Designing a minibinder against corrinoid adenosyltransferase

How can a small helical protein grip a surface that is both oily and charged? This site on corrinoid adenosyltransferase mixes hydrophobic side chains with arginines, aspartates and the exposed backbone of a loop. Covering greasy groups is generally favorable, but polar groups stripped of water need new partners.

The target sequence is: MKIYTRTGDRGETGLGDGRRVPKDSPRVATYGEVDELNSLIGVCLTTLTEPDLVALLGTIQDQLFTLQADLALPLSSKRPGKRITSEQVAGLEQAIDRYDAELEPLRSFILPGGSQAGALLHYARTVARRAERAVVHLQGVDPVNPQALIYLNRLSDLLFVLARWQNQRDGRPETPPTYA

The starting binder is: GERERREVQRQVRRFYNRYKGDEDLEAQTRYLLRELKKFSEDPGSEVAELRRQYEIVKARIEQ

A model of the two together, with the target as the first chain:
Amino acid sequence: MKIYTRTGDRGETGLGDGRRVPKDSPRVATYGEVDELNSLIGVCLTTLTEPDLVALLGTIQDQLFTLQADLALPLSSKRPGKRITSEQVAGLEQAIDRYDAELEPLRSFILPGGSQAGALLHYARTVARRAERAVVHLQGVDPVNPQALIYLNRLSDLLFVLARWQNQRDGRPETPPTYA
Amino acid sequence: GERERREVQRQVRRFYNRYKGDEDLEAQTRYLLRELKKFSEDPGSEVAELRRQYEIVKARIEQ
């Protein structure tokens, strides 16, 4: 069997319940944004060595895979499917608190950057925020698991904290804007 | 002076209350908003520095 199917060549794709929709529909666009985020976290992982952080992001990639399926399966569908849970959101909050405890209080706004790893985590943060906006748009036209939006919101906060933590570990000072 | 300090403290308190629950704010903005409030309540904070920090956070939120 070839890896390609050609069923998407006319600008359509299947939802989690088998319905065919345009590829640019809000639902398809939204889980596509989460797919990009998950891929970018994979890029971040190529630059990271701290075992607990690597394990955390691996868990997050599994949860983002669940979130993609959650978003692809309308709430009206009778098909069974996994949904993002409030417990998974709480896990992100616990991670935020754990890593934030090792950071000095911010004294000013900081530019996104630093080491390669820190800069990529900042990039992933902004892609998470774009995925969050896509969920907001989808919610305006179709019901969505409310944990989906909350998860992405918390994930962008976590990625900010991880970018700071990683830059501190890498010995890269945070750069404030000049306000010029 | 002490009158000017109290006026800036009131401005910061009103500003903090307006934005403390805004879920659209980025993480660093929410953090700095909380630190601004703490600084305004520190009896050792200088009025000029409090005003400067307030204007920086205000400009970011309301740009």
């Amino acid at each position: 069997m070839k890896i390609y199917t050609r069923t998407g060549d006319r600008g359509e794709t299947g939802l989690g319940d088998g319905r065919r929709v345009p590829k640019d529909s809000p639902r398809v666009a939204t889980y596509g944004e989460v797919d990009e985020l998950n891929s970018l976290i994979g890029v971040c992982l190529t630059t990271l060595t701290e075992p607990d952080l690597v394990a955390l992001l691996g868990t997050i990639q599994d949860q983002l895979f669940t979130l993609q399926a959650d978003l692809a399966l309308p709430l009206s569908s009778k098909r069974p499917g996994k949904r993002i849970t409030s417990e998974q959101v709480a896990g992100l909050e616990q991670a935020i608190d754990r890593y934030d405890a090792e950071l000095e209080p911010l004294r000013s706004f900081i530019l996104p950057g630093g080491s390669q790893a820190g800069a990529l985590l900042h990039y992933a943060r902004t892609v998470a925020r774009r995925a969050e906006r896509a969920v907001v748009h989808l919610q305006g036209v179709d019901p969505v698991n409310p944990q989906a939006l909350i998860y992405l919101n918390r994930l962008s906060d976590l990625l900010f904290v991880l970018a700071r933590w990683q830059n501190q570990r890498d010995g890269r000072p945070e750069t404030p804007p000049t306000y010029a | 002076g002490e009158r000017e300090r109290r006026e800036v403290q009131r401005q910061v308190r009103r500003f903090y209350n307006r934005y403390k629950g805004d879920e659209d704010l980025e993480a660093q903005t929410r953090y700095l908003l909380r630190e601004l409030k703490k600084f305004s309540e520190d009896p050792g904070s200088e009025v000029a520095e409090l005003r400067r920090q307030y204007e920086i956070v205000k400009a970011r939120i309301e740009q």

Every structure and binding outcome here is computed, and nothing has been measured. Residues numbered up to 63 belong to the binder, and those from 100 upward to the target.

The first candidate has aspartate in place of Thr29, which grazes the target's Phe109, and leucine in place of Ile56, which rests against Phe109 and Tyr179. Do these edits improve binding? No, predicted binding is worse, and the starting design remains the current lead. No reliable pose emerges to show which edit is responsible.

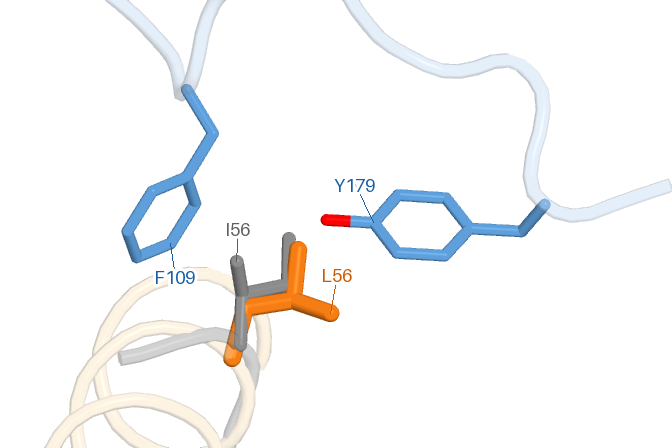
Leucine in place of Ile56 near Phe109 and Tyr179, with the old side chain gray, the new one orange and target residues blue. Dashes in these pictures mark polar contacts in a single prediction; a bond that most other predictions lack is treated as absent in the text.

Next comes isoleucine in place of Leu25, a loop residue that brushes Arg129. Would dropping this candidate mean missing a better binder? Yes, it is predicted to bind better and becomes the current lead. Ile25 still only brushes Arg129, but Glu26 gains a salt bridge to Arg125, and Ala27 trades Phe160 for Ser156. The differently branched side chain may act indirectly by adjusting the loop.

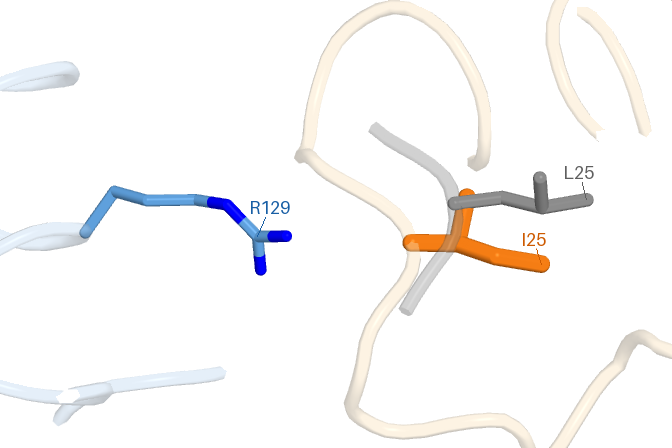
Isoleucine in place of Leu25, with target Arg129.

Now take aspartate in place of Glu26, which pairs with Arg125 and leans on Arg129, plus methionine in place of Tyr31, which hydrogen-bonds to Asp100 and Arg164 while lying against Leu106, Phe160 and Val161. Is affinity left intact? No, predicted affinity drops. Met31 keeps Leu106 and Phe160 but loses the hydrogen bonds, and Asp26 loses the salt bridge. Either edit could contribute.

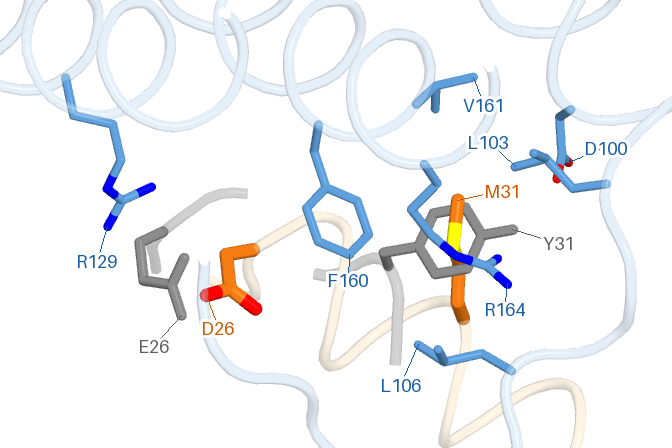
Methionine in place of Tyr31 and aspartate in place of Glu26, with target Asp100, Leu106, Arg129, Phe160 and Arg164.

Ala27 nestles against Arg125 and Ser156, and Phe39 lies against Arg107. Does glutamine in place of Ala27, with tyrosine in place of Phe39, improve binding? No, modelled binding is far worse, and the binder cannot be placed with confidence. Glutamine may be too large for alanine's niche, though the edits are not tested separately.

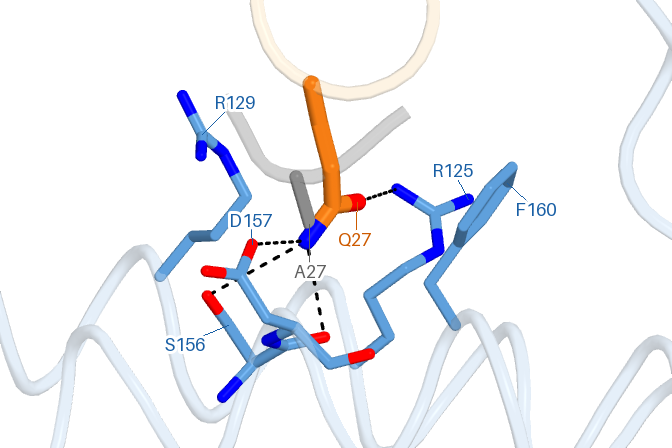
Glutamine in place of Ala27, with target Arg125, Ser156 and Phe160.

Another candidate has tryptophan in place of Glu23, whose backbone bonds to Arg129, and histidine in place of Arg30, which forms a salt bridge with Asp157 and hydrogen-bonds to Ser156 and the Asn153 backbone. Would discarding it cost us a better binder? No, predicted binding declines sharply, and the pose is uncertain. Losing arginine's charge and reach is a plausible cause, as is tryptophan's bulk.

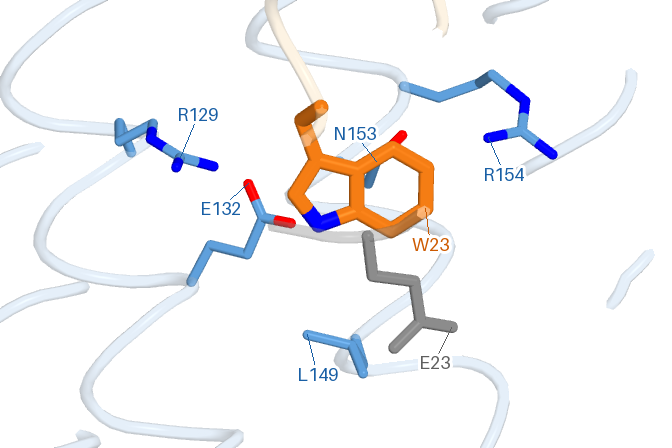
Tryptophan in place of Glu23, laid onto the earlier design's pose, with target Arg129, Glu132 and Asn153.

Does affinity survive tyrosine in place of Glu26, the partner of Arg125, together with glutamate in place of Arg52, which skims Arg107? No, computed affinity falls steeply. Without a dependable pose, there are no contacts to explain why.

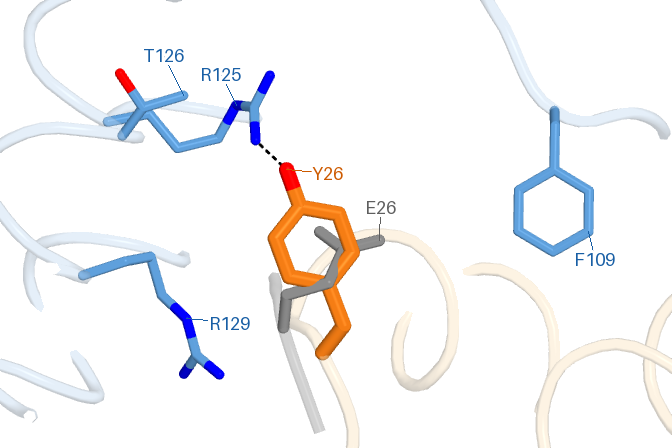
Tyrosine in place of Glu26, with target Arg125, Thr126 and Arg129.

In the current lead, Ile56 sits against Ser108 and Phe109. Does glutamate in place of Ile56 improve binding? No, this single edit makes predicted binding far worse and leaves the pose unresolved. In this setting, the carboxylate may fail to find partners that repay the loss of hydrophobic contact.

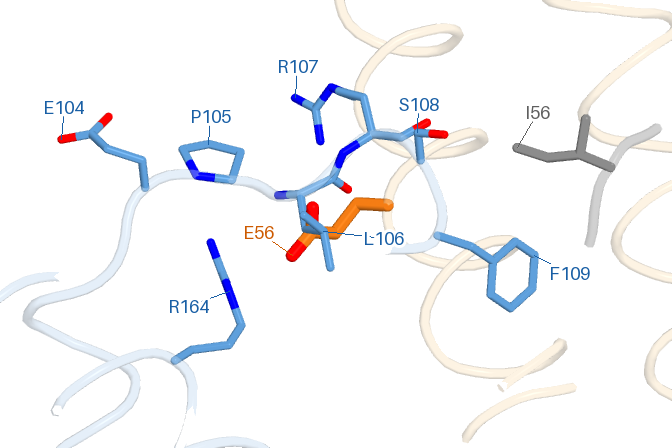
Glutamate in place of Ile56, laid onto the earlier design's pose, with target Arg107, Ser108 and Phe109.

Consider leucine in place of Ile25, which grazes Arg129, with aspartate in place of Glu26, which contacts Arg125 and Arg129. Would we miss a better binder by skipping it? Yes, it binds better in the prediction and becomes the current lead. The Leu25 backbone hydrogen-bonds to Arg129, although Asp26 gives up the salt bridge to Arg125. Asp26 is now the only difference from the start, so the shorter acid appears helpful, perhaps by letting the loop settle.

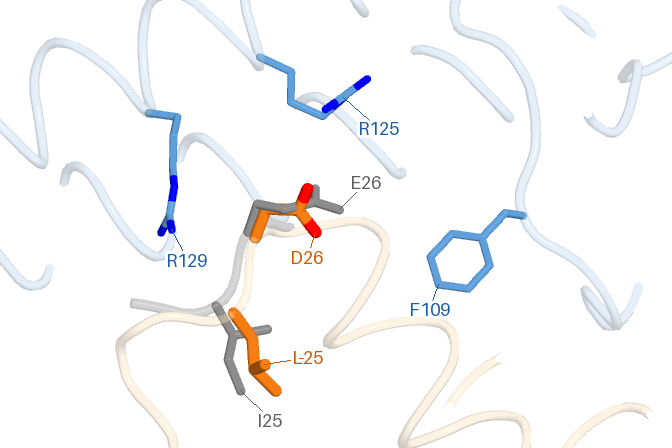
Aspartate in place of Glu26 and leucine in place of Ile25, with target Arg125 and Arg129.

Glu35 hydrogen-bonds to the Leu106 backbone and forms a salt bridge with Arg107. Does aspartate in place of Glu35 preserve affinity? No, modelled affinity drops. Asp35 keeps the backbone bond and touches Pro105 and Leu106, but the salt bridge disappears, as do the backbone bonds from Asp24 and Leu25 to Arg129. Its shorter reach may shift the binder.

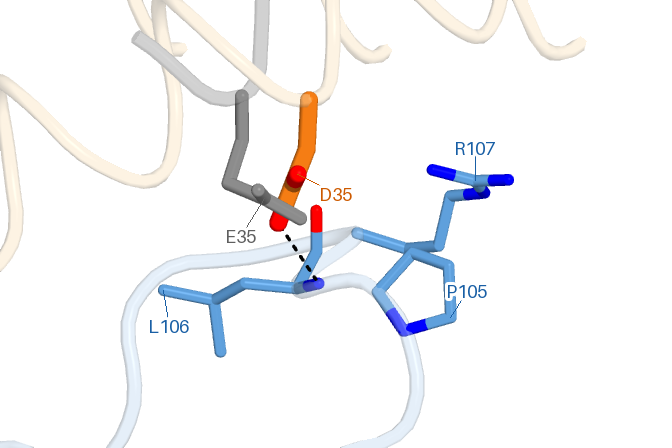
Aspartate in place of Glu35, with target Pro105, Leu106 and Arg107.

Does aspartate in place of Ala27, which rests on Ser156, strengthen binding? No, binding is predicted to weaken. Asp27 gains a salt bridge to Arg125, but Asp24 and Leu25 lose their bonds to Arg129, and Arg30 loses its bond to Ser156. Making room for the acid seems to cost more than the charge pair returns.

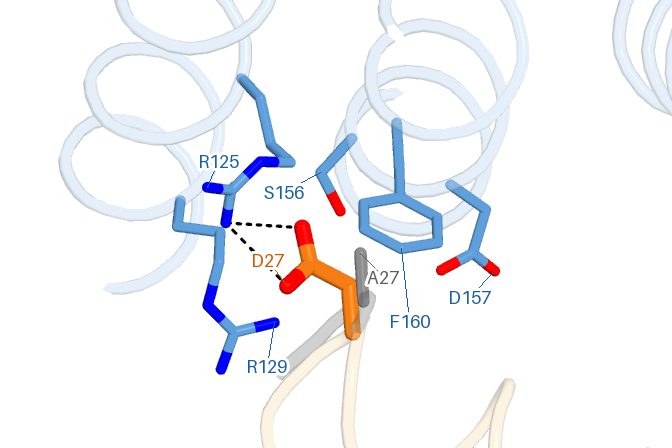
Aspartate in place of Ala27, with target Arg125, Arg129 and Ser156.

The next candidate has glutamate in place of Asp26, which scarcely meets Arg129, and glutamate in place of Ile56, which leans on Phe109. Would leaving it out mean missing a better binder? No, computed binding is far worse. The glutamates touch Arg129 and Phe109 respectively without forming hydrogen bonds, and Glu35 loses its bond to Leu106. An unsatisfied charge beside Phe109 may be part of the cost.

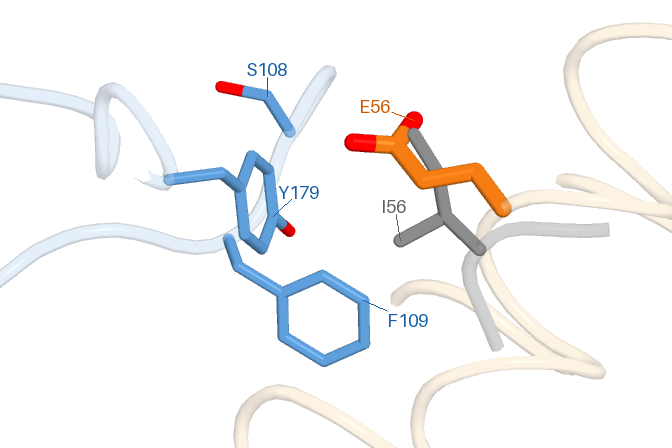
Glutamate in place of Ile56, with target Ser108, Phe109 and Tyr179.

Does affinity hold with glutamine in place of Glu35, the partner of Leu106 and Arg107, and leucine in place of Arg60, which lies against Phe109? No, predicted affinity drops greatly. Gln35 keeps the backbone bond and Leu60 still meets Phe109, but the salt bridge to Arg107 goes, along with one between Arg34 and Asp100. Those losses may matter, though neither edit can be singled out.

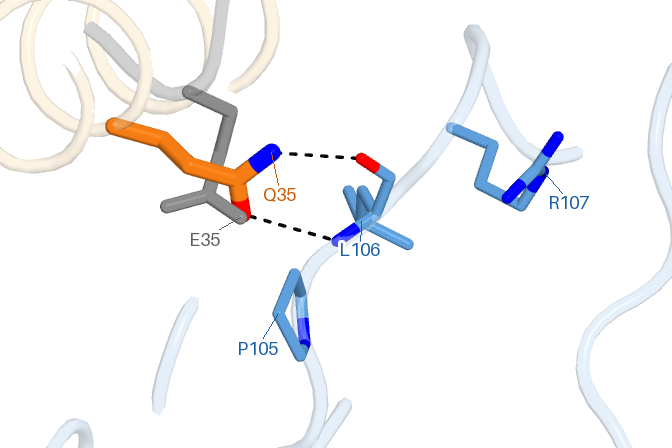
Glutamine in place of Glu35, with target Pro105, Leu106 and Arg107.

Now try asparagine in place of Asp42, a loop residue with no consistent target contact, and glutamate in place of Ile56, against Phe109. Does binding improve? Yes, it is predicted to, and this becomes the current lead. Glu56 lies along Ser108 and Phe109 and hydrogen-bonds to Ser108, Tyr179 and the Phe109 backbone, while Arg52 bonds to the Arg107 backbone. These partners probably make the charge worthwhile. Asn42 makes no lasting contact, so the contacts leave unexplained why Glu56 finds them only now. The earlier Glu56 candidates lack both Asp26 and Asn42, and either could matter.

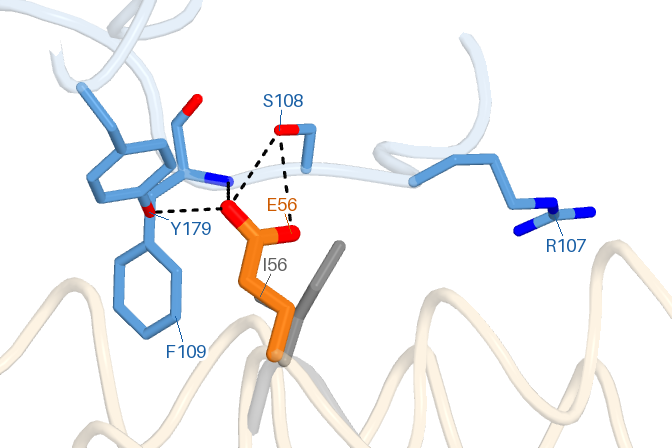
Glutamate in place of Ile56, with target Arg107, Ser108, Phe109 and Tyr179.

Tyr31 links hydrophobic contacts with bonds to Asp100 and Arg164, and Arg34 pairs with Asp100. Would we lose a better binder by passing over lysine in place of Tyr31 plus asparagine in place of Arg34? No, expected binding is much weaker. Lys31 pairs with Asp100 but sits near the positive Arg164 and leaves Phe160 and Val161, while Asn34 has no steady partner. The new salt bridge apparently cannot cover these costs.

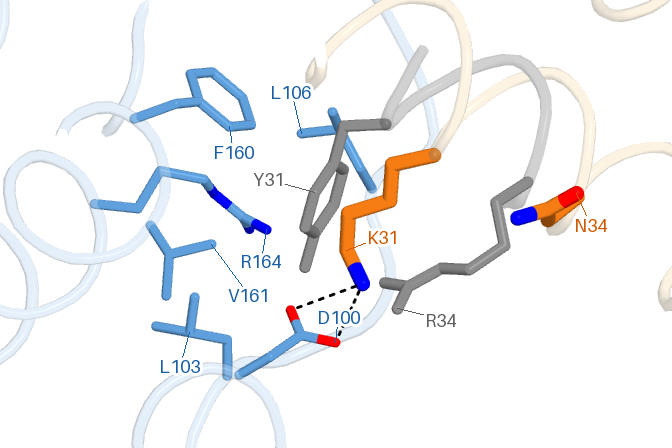
Lysine in place of Tyr31 and asparagine in place of Arg34, with target Asp100, Phe160, Val161 and Arg164.

Is affinity intact with lysine in place of Arg34, at Asp100, and lysine in place of Arg60, at Phe109? Yes, predicted affinity is about the same, and the current lead stays. Lys34 lets go of Asp100, Lys60 keeps Phe109, and Thr29 settles against that ring too. The Arg34 salt bridge therefore looks dispensable here.

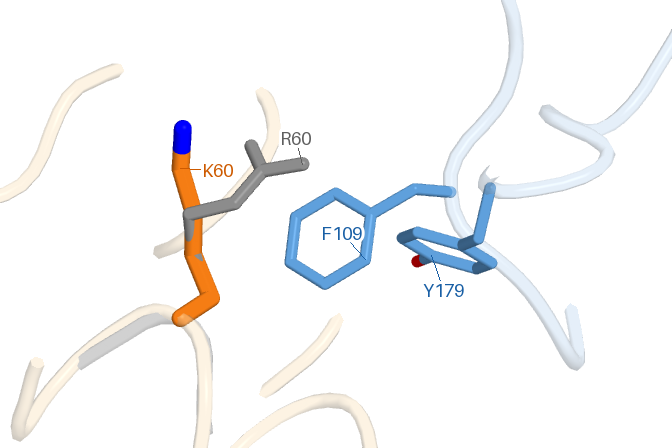
Lysine in place of Arg60, with target Phe109 and Tyr179.

Phe39 rests on Arg107, and Glu56 bonds to Ser108, Phe109 and Tyr179. Does aspartate in place of each improve binding? No, modelled binding is far worse. Asp39 gains a salt bridge to Arg107, but Asp56 merely touches Phe109, and Glu35 loses its bond to Leu106. Asp56 is probably too short to make glutamate's hydrogen bonds, though losing the Phe39 ring may also hurt.

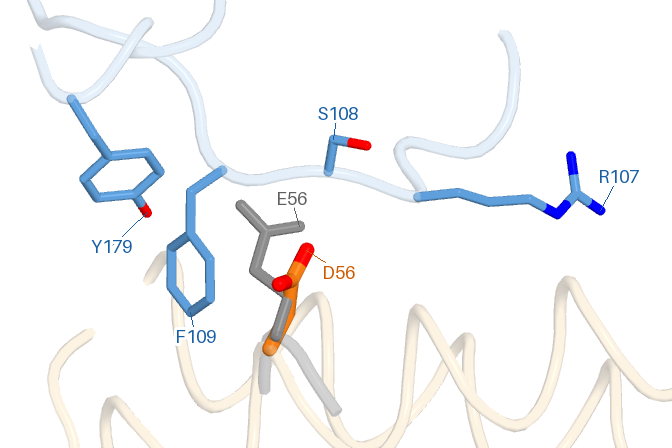
Aspartate in place of Glu56, with target Ser108, Phe109 and Tyr179.

The best design overall, predicted to bind far better than the start, carries aspartate in place of Glu26, asparagine in place of Asp42 and glutamate in place of Ile56.

Its sequence is: GERERREVQRQVRRFYNRYKGDEDLDAQTRYLLRELKKFSENPGSEVAELRRQYEEVKARIEQ

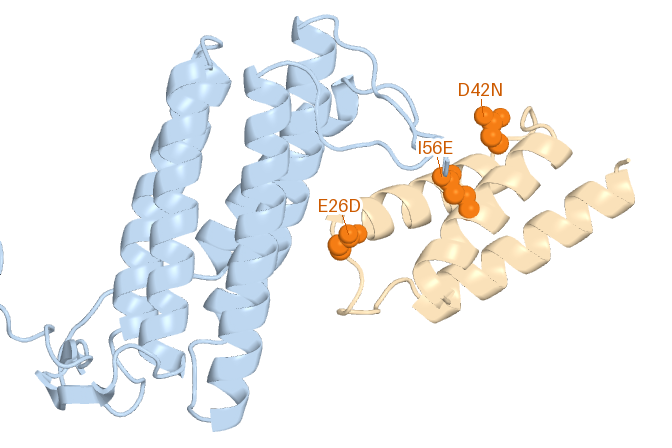
The whole final complex, with the target pale blue, the binder pale orange and side chains that differ from the start as orange spheres.

What does this target want from a binder? The predictions favor hydrophobic contact joined to well-placed hydrogen bonds. On the binder's second helix, Tyr31 covers Leu106, Phe160 and Val161 while bonding to Asp100 and Arg164. Gln28 and Leu32, never varied, cover Phe109. Arg30 supplies a positive charge for Asp157, Glu35 reaches the Leu106 backbone, and Phe39 offers a ring to Arg107. The models also favor a small alanine at 27, with Leu25 and the short Asp26 in the loop whose backbone holds Arg129.

On the third helix, they favor glutamate at 56 when Asp26 and Asn42 accompany it, and accept arginine or lysine at 60. They argue against enlarging position 27, shortening the glutamates at 35 and 56, or removing the ring at 31, although several of these warnings rest on paired edits. They also discourage adding a salt bridge at the expense of existing packing and hydrogen bonds.